# Shaping a minibinder against AlkB

The target was the alpha-ketoglutarate-dependent dioxygenase AlkB from a Gammaproteobacteria bacterium.

Target sequence: MTYAPPQHVASAGTTPADLRELLLVPAFLSRRDADELFRHCLADLDWRQERVRLFGREMDAPRLCACYGRPGLAYRYSGVTRRCAPWTAPLREAVERIGQRLGASFNFVLANRYRDGSDAVGWHADDERGIGPVIASVSLGSERLFRVRPREGGPSTALRLGHGDLVLMWGRCQRDFRHALPRTRAPVGTRVNLTLRRVGSPGFRARAGVT

Starting binder sequence: SLQEAYEHFEANVTNVKSFNKEIKLLLKKYKELKSKGEVFSKEEKFALNDIIFESINLMEEFGPEGLKEEDKEDYKQVQEIVKEFVDEYEELNK

Backbone model:
Amino acid sequence: MTYAPPQHVASAGTTPADLRELLLVPAFLSRRDADELFRHCLADLDWRQERVRLFGREMDAPRLCACYGRPGLAYRYSGVTRRCAPWTAPLREAVERIGQRLGASFNFVLANRYRDGSDAVGWHADDERGIGPVIASVSLGSERLFRVRPREGGPSTALRLGHGDLVLMWGRCQRDFRHALPRTRAPVGTRVNLTLRRVGSPGFRARAGVT
Amino acid sequence: SLQEAYEHFEANVTNVKSFNKEIKLLLKKYKELKSKGEVFSKEEKFALNDIIFESINLMEEFGPEGLKEEDKEDYKQVQEIVKEFVDEYEELNK
């Protein structure tokens, strides 16, 4: 199955020179739509700090997460499985509109909340089995530096992701690259990221991660 | 610094064998800084936290499910080193 971004999306975005099958679309959401969605996410999503169990110790992951999708979907983070909550109406509507604009269908959202610059996620790929090839990552709130690096090694490419920006990934992007949101000392506010995916059957378990 | 060593680690881990090689270099660098009393800065504690959480992501990417027989010993050694980092981080934060 071969996906390509619709022409009006592709022409509004940029692919950095060292990356493939990744498109950055600034201000994909209007300021108004981004403000409304951000407000909803902060006020109404079921944010939890995931705990990592490692070698008999428990450590808090450096961010908050919430998961939404169709009944029966779950995600797993370091030995802990969490079922997704039923859609909120504003989130469902936003996800459906984003899908229509991208020519894609999404049924699962992993939301990550970075409270300040000390919250982060390390290098990973969103490459679990049963995931459709298109991943849409929508940023809300404070600008953060997002980094993408070849899996085969080498320097990373930095993307500044601000309020309403989209990173669209498809094809072999998750096979070829890893991505991260590093800590920053810069005085930044809260960022919410919505990672939109199409996942398969009930019982699917995404690994915790972020775009 | 530990942050610089972490950045080298990030750029060079592509499989289980390179993971084991690179995390051993990180541990060596950490022990060097610890012997000089240089692990208490906020920056070094953040770097240690980053090493741990990056290693969690990499361990989940490479295994334990689907781990090739030839990589099992390297994966075990990685786990032992990550455990050492976790123990050190917990000690520094008590």

All structures and binding outcomes here were computed, and none was checked by experiment.

## The first helix and the target's Trp123

The first step was Glu10Leu, in the binder's first helix, and as a result predicted affinity was lost. Glu10 had both rested against and hydrogen-bonded to the target's Trp123. Leucine preserved the packing and a backbone hydrogen bond to the target's Arg149, but its nonpolar side chain could not bond to the tryptophan, which may explain the decline. The starting design remained the current lead.

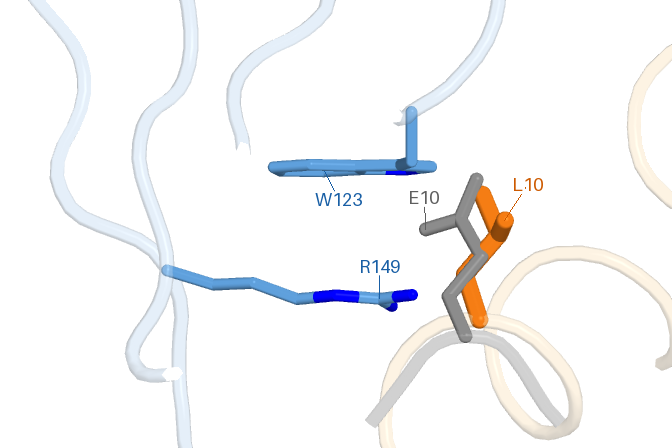
Glu10Leu beside the target's Trp123 and Arg149, with the old side chain in gray, the new one in orange and target residues in blue. Each close-up shows one of several predicted models, with close polar atoms joined by dashes; a bond that most other predictions lack is treated as absent in the text.

Glu10Met/Leu58Val/Phe62Ala was predicted to impair binding severely. No reliable pose emerged, and the lead stood. Methionine again removed the carboxylate at position 10, while the other replacements shrank third-helix residues that had only grazed the target's Arg178. Their separate effects could not be distinguished.

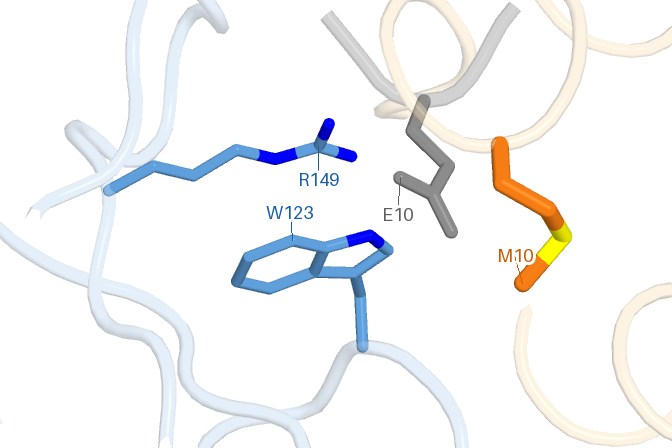
Glu10Met with the target's Trp123 and Arg149.

## Along the third and fourth helices

Against the target, the Phe46Asn variant was predicted to perform on par with the current lead, and it was not adopted. This third-helix phenylalanine had lain against the target's Ser118 and Arg183. Asparagine kept only the Arg183 contact, while the binder's Glu60 gained a salt bridge to the target's Arg207. The aromatic ring appeared dispensable.

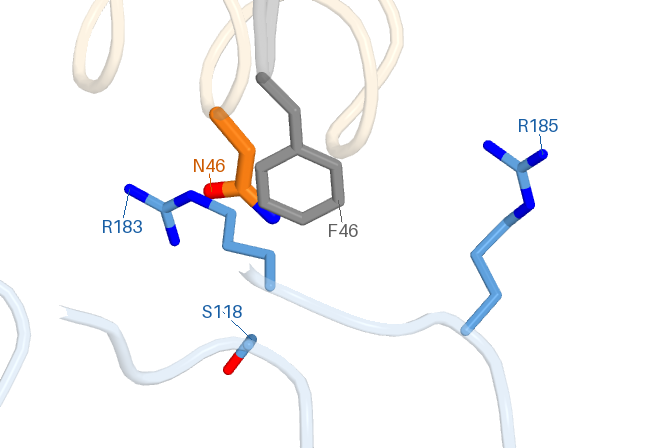
Phe46Asn near the target's Ser118, Arg183 and Arg185.

With Gln79Asp, in the fourth helix, computed affinity fell, so the lead was unchanged. Both side chains touched the target's Phe55, although a short, charged group is generally a poorer neighbor for an aromatic face. The binder's Val86 also reached Phe55, while its Val13 lost a backbone hydrogen bond to the target's Arg178. These shifts did not establish a single cause.

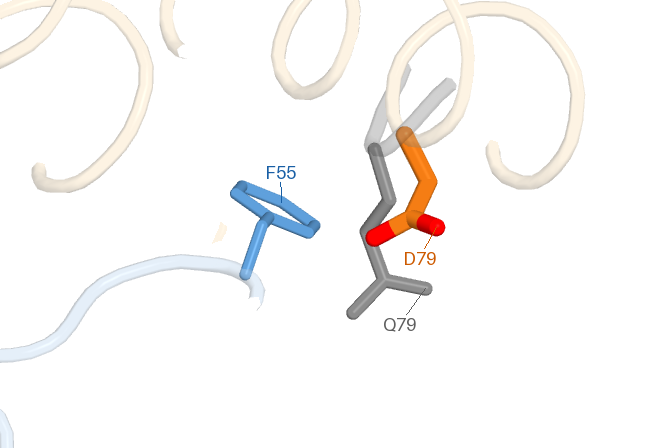
Gln79Asp next to the target's Phe55.

Phe46Asn/Phe53Met/Glu90Ala was predicted to improve binding greatly, and the variant became the current lead. In the third helix, Phe53 had spanned the target's Val52, Met59, Ala61 and Pro62, whereas the more flexible methionine settled against Val52 and Ala61. Ala90, in the fourth helix, preserved contact with the target's Arg57, and Asn46 added a backbone hydrogen bond with its Arg183.

Nearby, the binder's Asn49 exchanged its hydrogen bond to Arg183 for one to the backbone of the target's Asp60, and its Asn57 gained one to the target's Tyr77. The helix may have seated more comfortably. Since Phe46Asn alone had been neutral, the gain presumably required at least one of the other replacements, but neither was isolated.

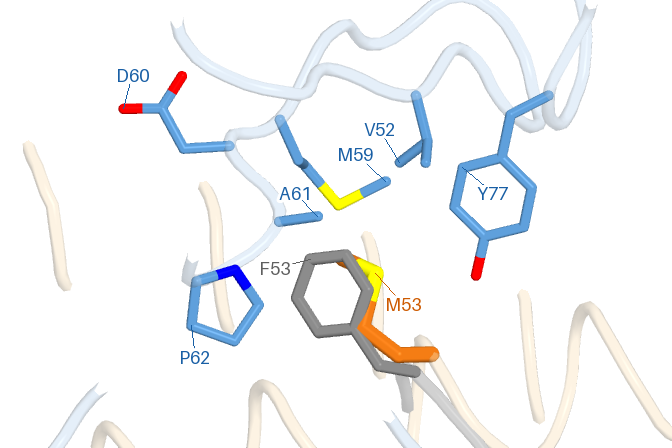
Phe53Met among the target's Val52, Met59, Asp60, Ala61, Pro62 and Tyr77.

## The third helix between the target's Met59 and Arg183

The Ile52Trp variant performed far worse than the current lead in the prediction and was dropped. Isoleucine had packed against the target's Met59; tryptophan reached its Val52 as well, and the binder's Glu54 gained a salt bridge to the target's Arg149. However, the binder's Asn49, Met53 and Ile56 lost their respective contacts with the target's Asp60, Ala61 and Val52. The bulky ring may have displaced its neighbors from the surface.

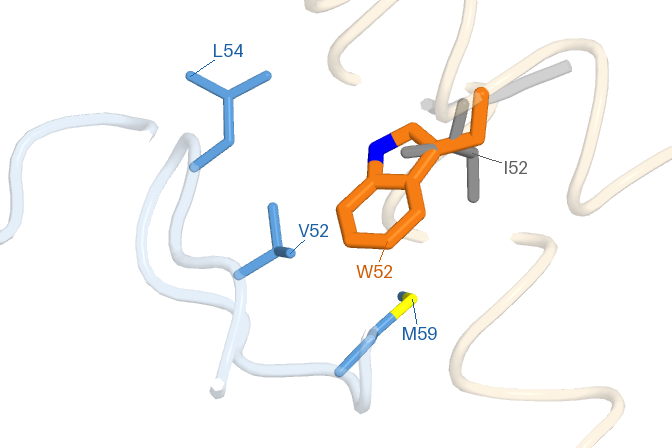
Ile52Trp with the target's Val52, Leu54 and Met59.

As a result of Asp50Pro, much of the predicted affinity was lost, and the replacement was discarded. Asp50 had rested against the target's Arg183 and formed a salt bridge with it, whereas the proline variant could not be placed with confidence. Proline removed the charge and also lacks the backbone NH that a helix normally uses, so both pairing and helix shape may have suffered.

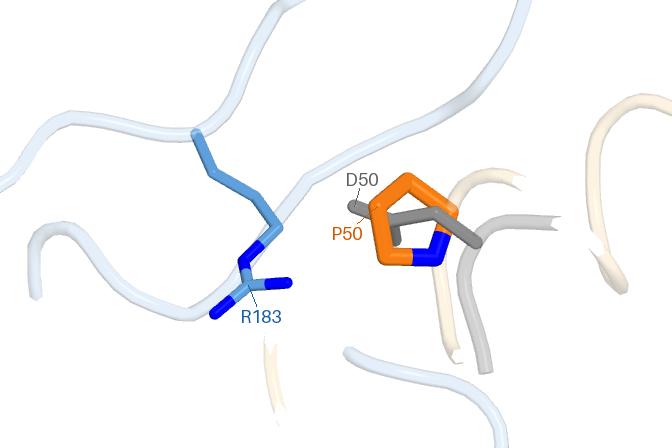
Asp50Pro beside the target's Arg183.

Ile52Gly/Asn57Ser/Val82Ala was expected to impair binding heavily and was not retained. Gly52 scarcely reached the target's Met59. Ser57 still bonded to the backbone of the target's Trp123 but no longer to its Tyr77, while Ala82, in the fourth helix, stayed against its Phe55. Neighboring hydrophobic contacts rearranged. Lost packing, the missing hydrogen bond and glycine's weak helix preference were all plausible contributors.

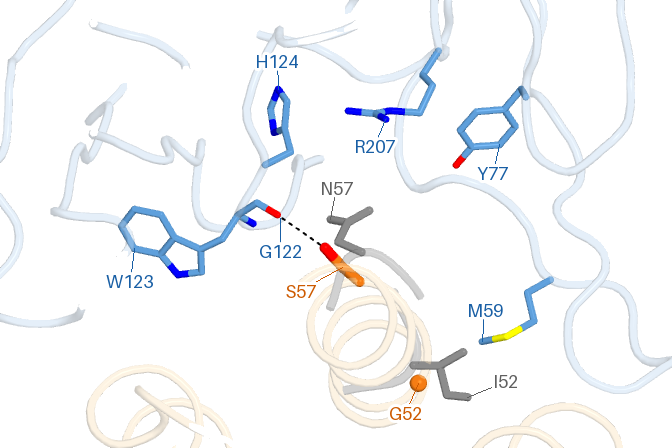
Asn57Ser and Ile52Gly with the target's Met59, Tyr77, Gly122, Trp123, His124 and Arg207.

In the model, the Asn46Leu variant fared worse than the current lead, which kept its asparagine. Leucine still lay against the target's Arg183, but the backbone hydrogen bond disappeared. The binder's Asn49 bonded to Arg183 again, and its Asn57 let go of the target's Tyr77. Because phenylalanine had matched asparagine in the starting design, a shift in seating seemed a likelier explanation than hydrophobicity itself.

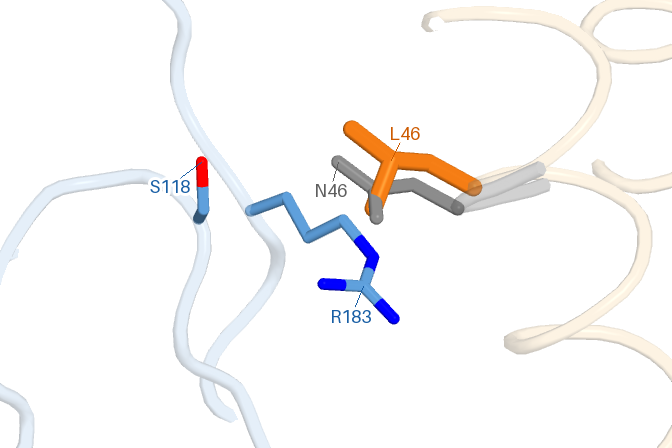
Asn46Leu near the target's Ser118 and Arg183.

## The target's Arg207, Phe55 and Arg183

With Glu60Thr, in the third helix, predicted affinity was neither gained nor lost, and the lead kept Glu60. Threonine gave up the salt bridge to the target's Arg207 and made only faint contact with it. That ion pair evidently contributed little, as is common when water can solvate both charges.

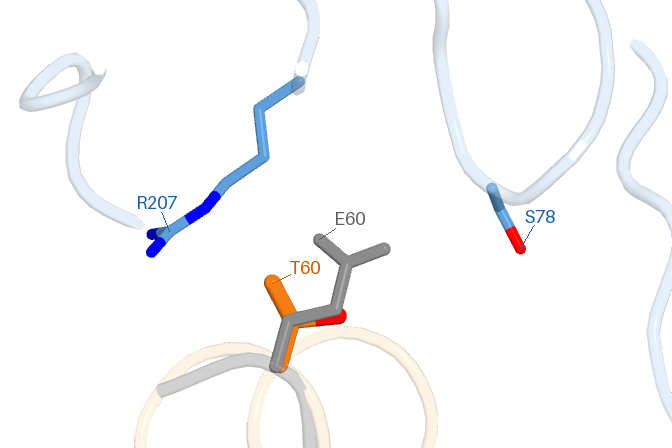
Glu60Thr with the target's Ser78 and Arg207.

Asp50Gly/Lys83Arg/Val86Ala greatly weakened modelled binding, leaving the lead in place. Glycine forfeited the salt bridge to the target's Arg183. In the fourth helix, Arg83 lay against the target's Phe55 as lysine had, but Ala86 lost valine's packing on its Arg57 and Met59. The binder's Asn57 also lost its hydrogen bonds to the target's Tyr77 and Trp123. Trimming side chains at separate sites may have loosened the whole interface.

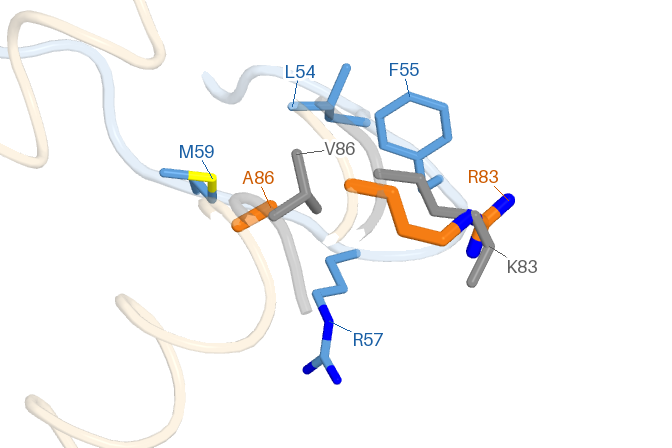
Val86Ala and Lys83Arg with the target's Leu54, Phe55, Arg57 and Met59.

The Asn46Ser/Glu60Ser/Lys83Gln variant was computed to perform far below the current lead and was set aside. The original residues had met the target's Arg183, Arg207 and Phe55, respectively, but no dependable pose remained for comparison. The earlier tolerance of threonine argued against the lost salt bridge at position 60 as the sole cause.

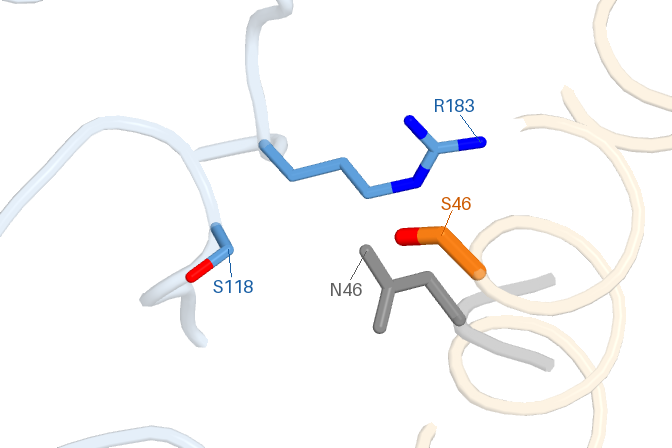
Asn46Ser beside the target's Ser118 and Arg183.

As a result of Asp50Leu, predicted affinity dropped sharply, and aspartate was retained. Leucine packed against the target's Ala120 and Arg183 but could not form a salt bridge. The binder's Gln3 picked up a hydrogen bond to Arg183, while its Asn46 lost contact with that arginine and its Asn57 with the target's Tyr77. Since leucine suits helices well, this result pointed more directly than proline had to the value of the charge pair.

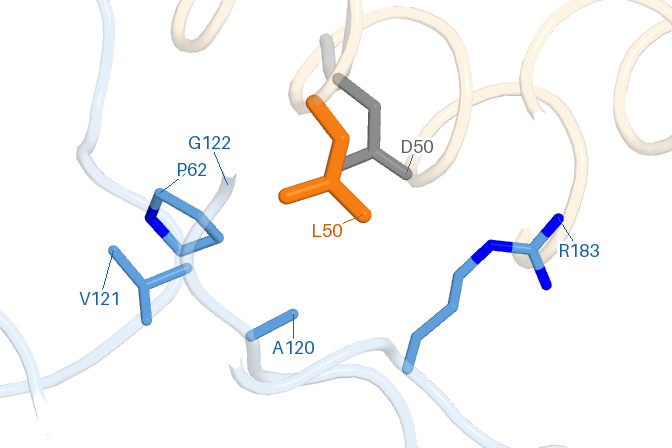
Asp50Leu among the target's Pro62, Ala120, Val121, Gly122 and Arg183.

## The target's Leu54 to Met59 stretch and its polar neighbors

Ile52Trp/Lys83Leu/Val86Ile was expected to impair binding severely and was not carried forward. The replaced residues had covered the target's Phe55, Arg57 and Met59, and the more hydrophobic set yielded no trustworthy pose. Ile52Trp had been very damaging alone, so little could be concluded about its companions.

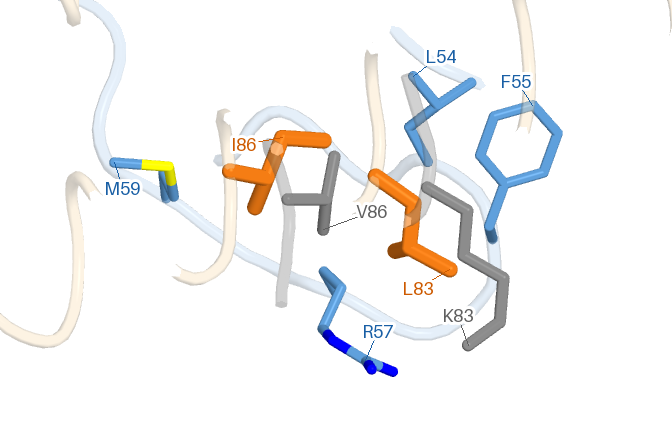
Val86Ile and Lys83Leu with the target's Leu54, Phe55, Arg57 and Met59.

Against the target, the Glu54Phe/Glu60Asp/Val86Gln variant was predicted to do worse than the current lead, which stood. Phe54, in the third helix, still packed on the target's Trp123 but lost the hydrogen bond to its backbone. Asp60 preserved the salt bridge to the target's Arg207. Gln86 kept valine's contacts and added packing and a backbone hydrogen bond at the target's Leu54, while the binder's Ala90 left the target's Arg57. The lost bond at position 54 was one possible cause, though untested on its own.

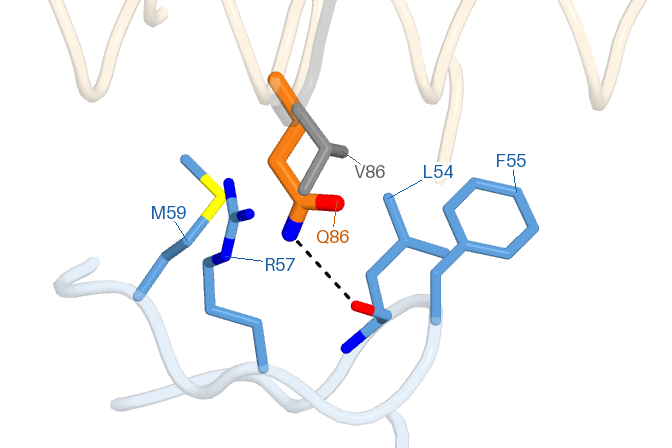
Val86Gln with the target's Leu54, Phe55, Arg57 and Met59.

Following Glu54Gln, predicted affinity was gained, and the variant became the current lead. Glutamine retained both the packing against the target's Trp123 and the hydrogen bond to its backbone, and the binder's Glu10 gained a salt bridge to the target's Arg149. A neutral amide may have supplied the same bond at a lower cost of shedding water, while leaving Arg149 freer to pair with Glu10.

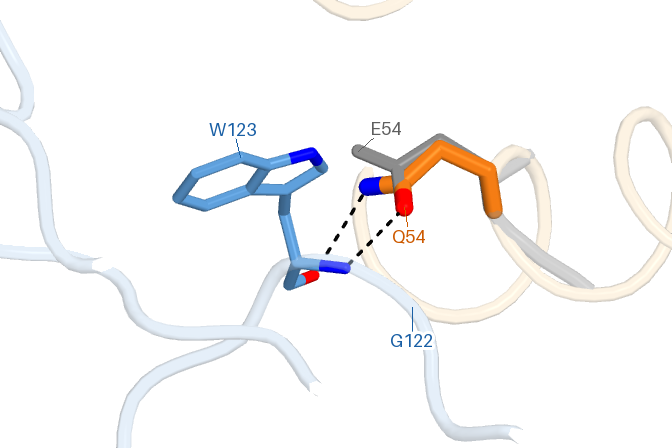
Glu54Gln beside the target's Gly122 and Trp123.

Glu43Ile/Asp50Glu/Asp87Ser greatly impaired computed binding and was not adopted. Ile43, in the third helix, and Ser87, in the fourth, gave up salt bridges to the target's Arg185 and Arg57, respectively. Glu50 kept the bridge to the target's Arg183, although its extra length may have shifted the helix. The binder's Glu10 also lost its bridge to Arg149, and its Ile56 lost packing on the target's Val52 and Ser78. Weaker charge complementarity was plausible, but no one replacement could be held responsible.

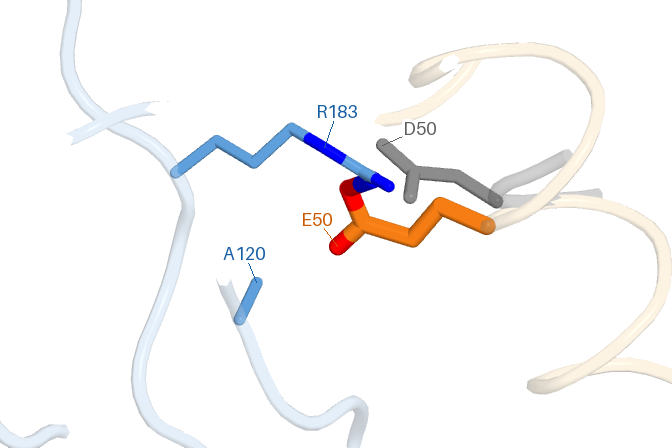
Asp50Glu with the target's Ala120 and Arg183.

## What the predictions favor

The best design carried Phe46Asn/Phe53Met/Glu54Gln/Glu90Ala. Its interface was modelled with confidence, and its predicted binding was far better than that of the starting design.

Final binder sequence: SLQEAYEHFEANVTNVKSFNKEIKLLLKKYKELKSKGEVFSKEEKNALNDIIMQSINLMEEFGPEGLKEEDKEDYKQVQEIVKEFVDEYAELNK

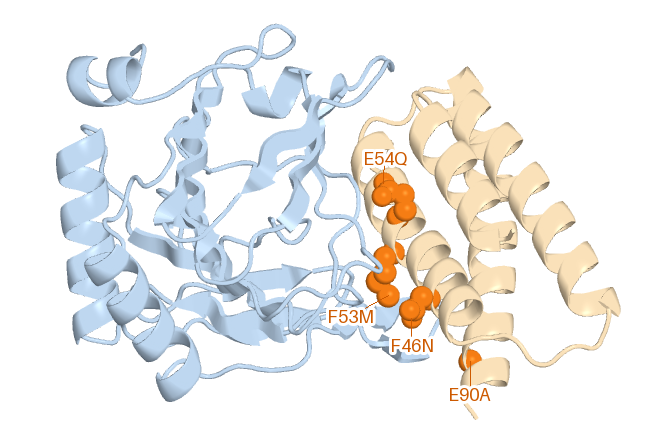
The final complex, with the target in pale blue, the binder in pale orange and side chains that differ from the start as orange spheres.

The predictions favored acidic binder residues facing this target's arginines. The clearest cases were Asp50 against Arg183 and Glu10 against Trp123 and Arg149. The binder's Glu43, Glu61 and Asp87 also formed salt bridges, though their individual worth was not established, and the bridge from Glu60 was expendable.

Neutral amides suited the polar sites: binder Gln54 and Asn57 at the target's Trp123 backbone and Tyr77, Asn49 at its Asp60 backbone, and Asn46 beside its Arg183. Medium-sized hydrophobic residues, the binder's Ile52, Met53, Ile56, Val82 and Val86, covered the target's patch around Val52, Leu54, Phe55 and Met59.

The predictions argued against tryptophan at binder position 52, aspartate at 79, leucine at 10, 46 or 50, and proline at 50. Combinations that put glycine into the third helix or removed several salt bridges also fared poorly. Added bulk was not favored when it came at the expense of neighboring hydrogen bonds and charge pairs.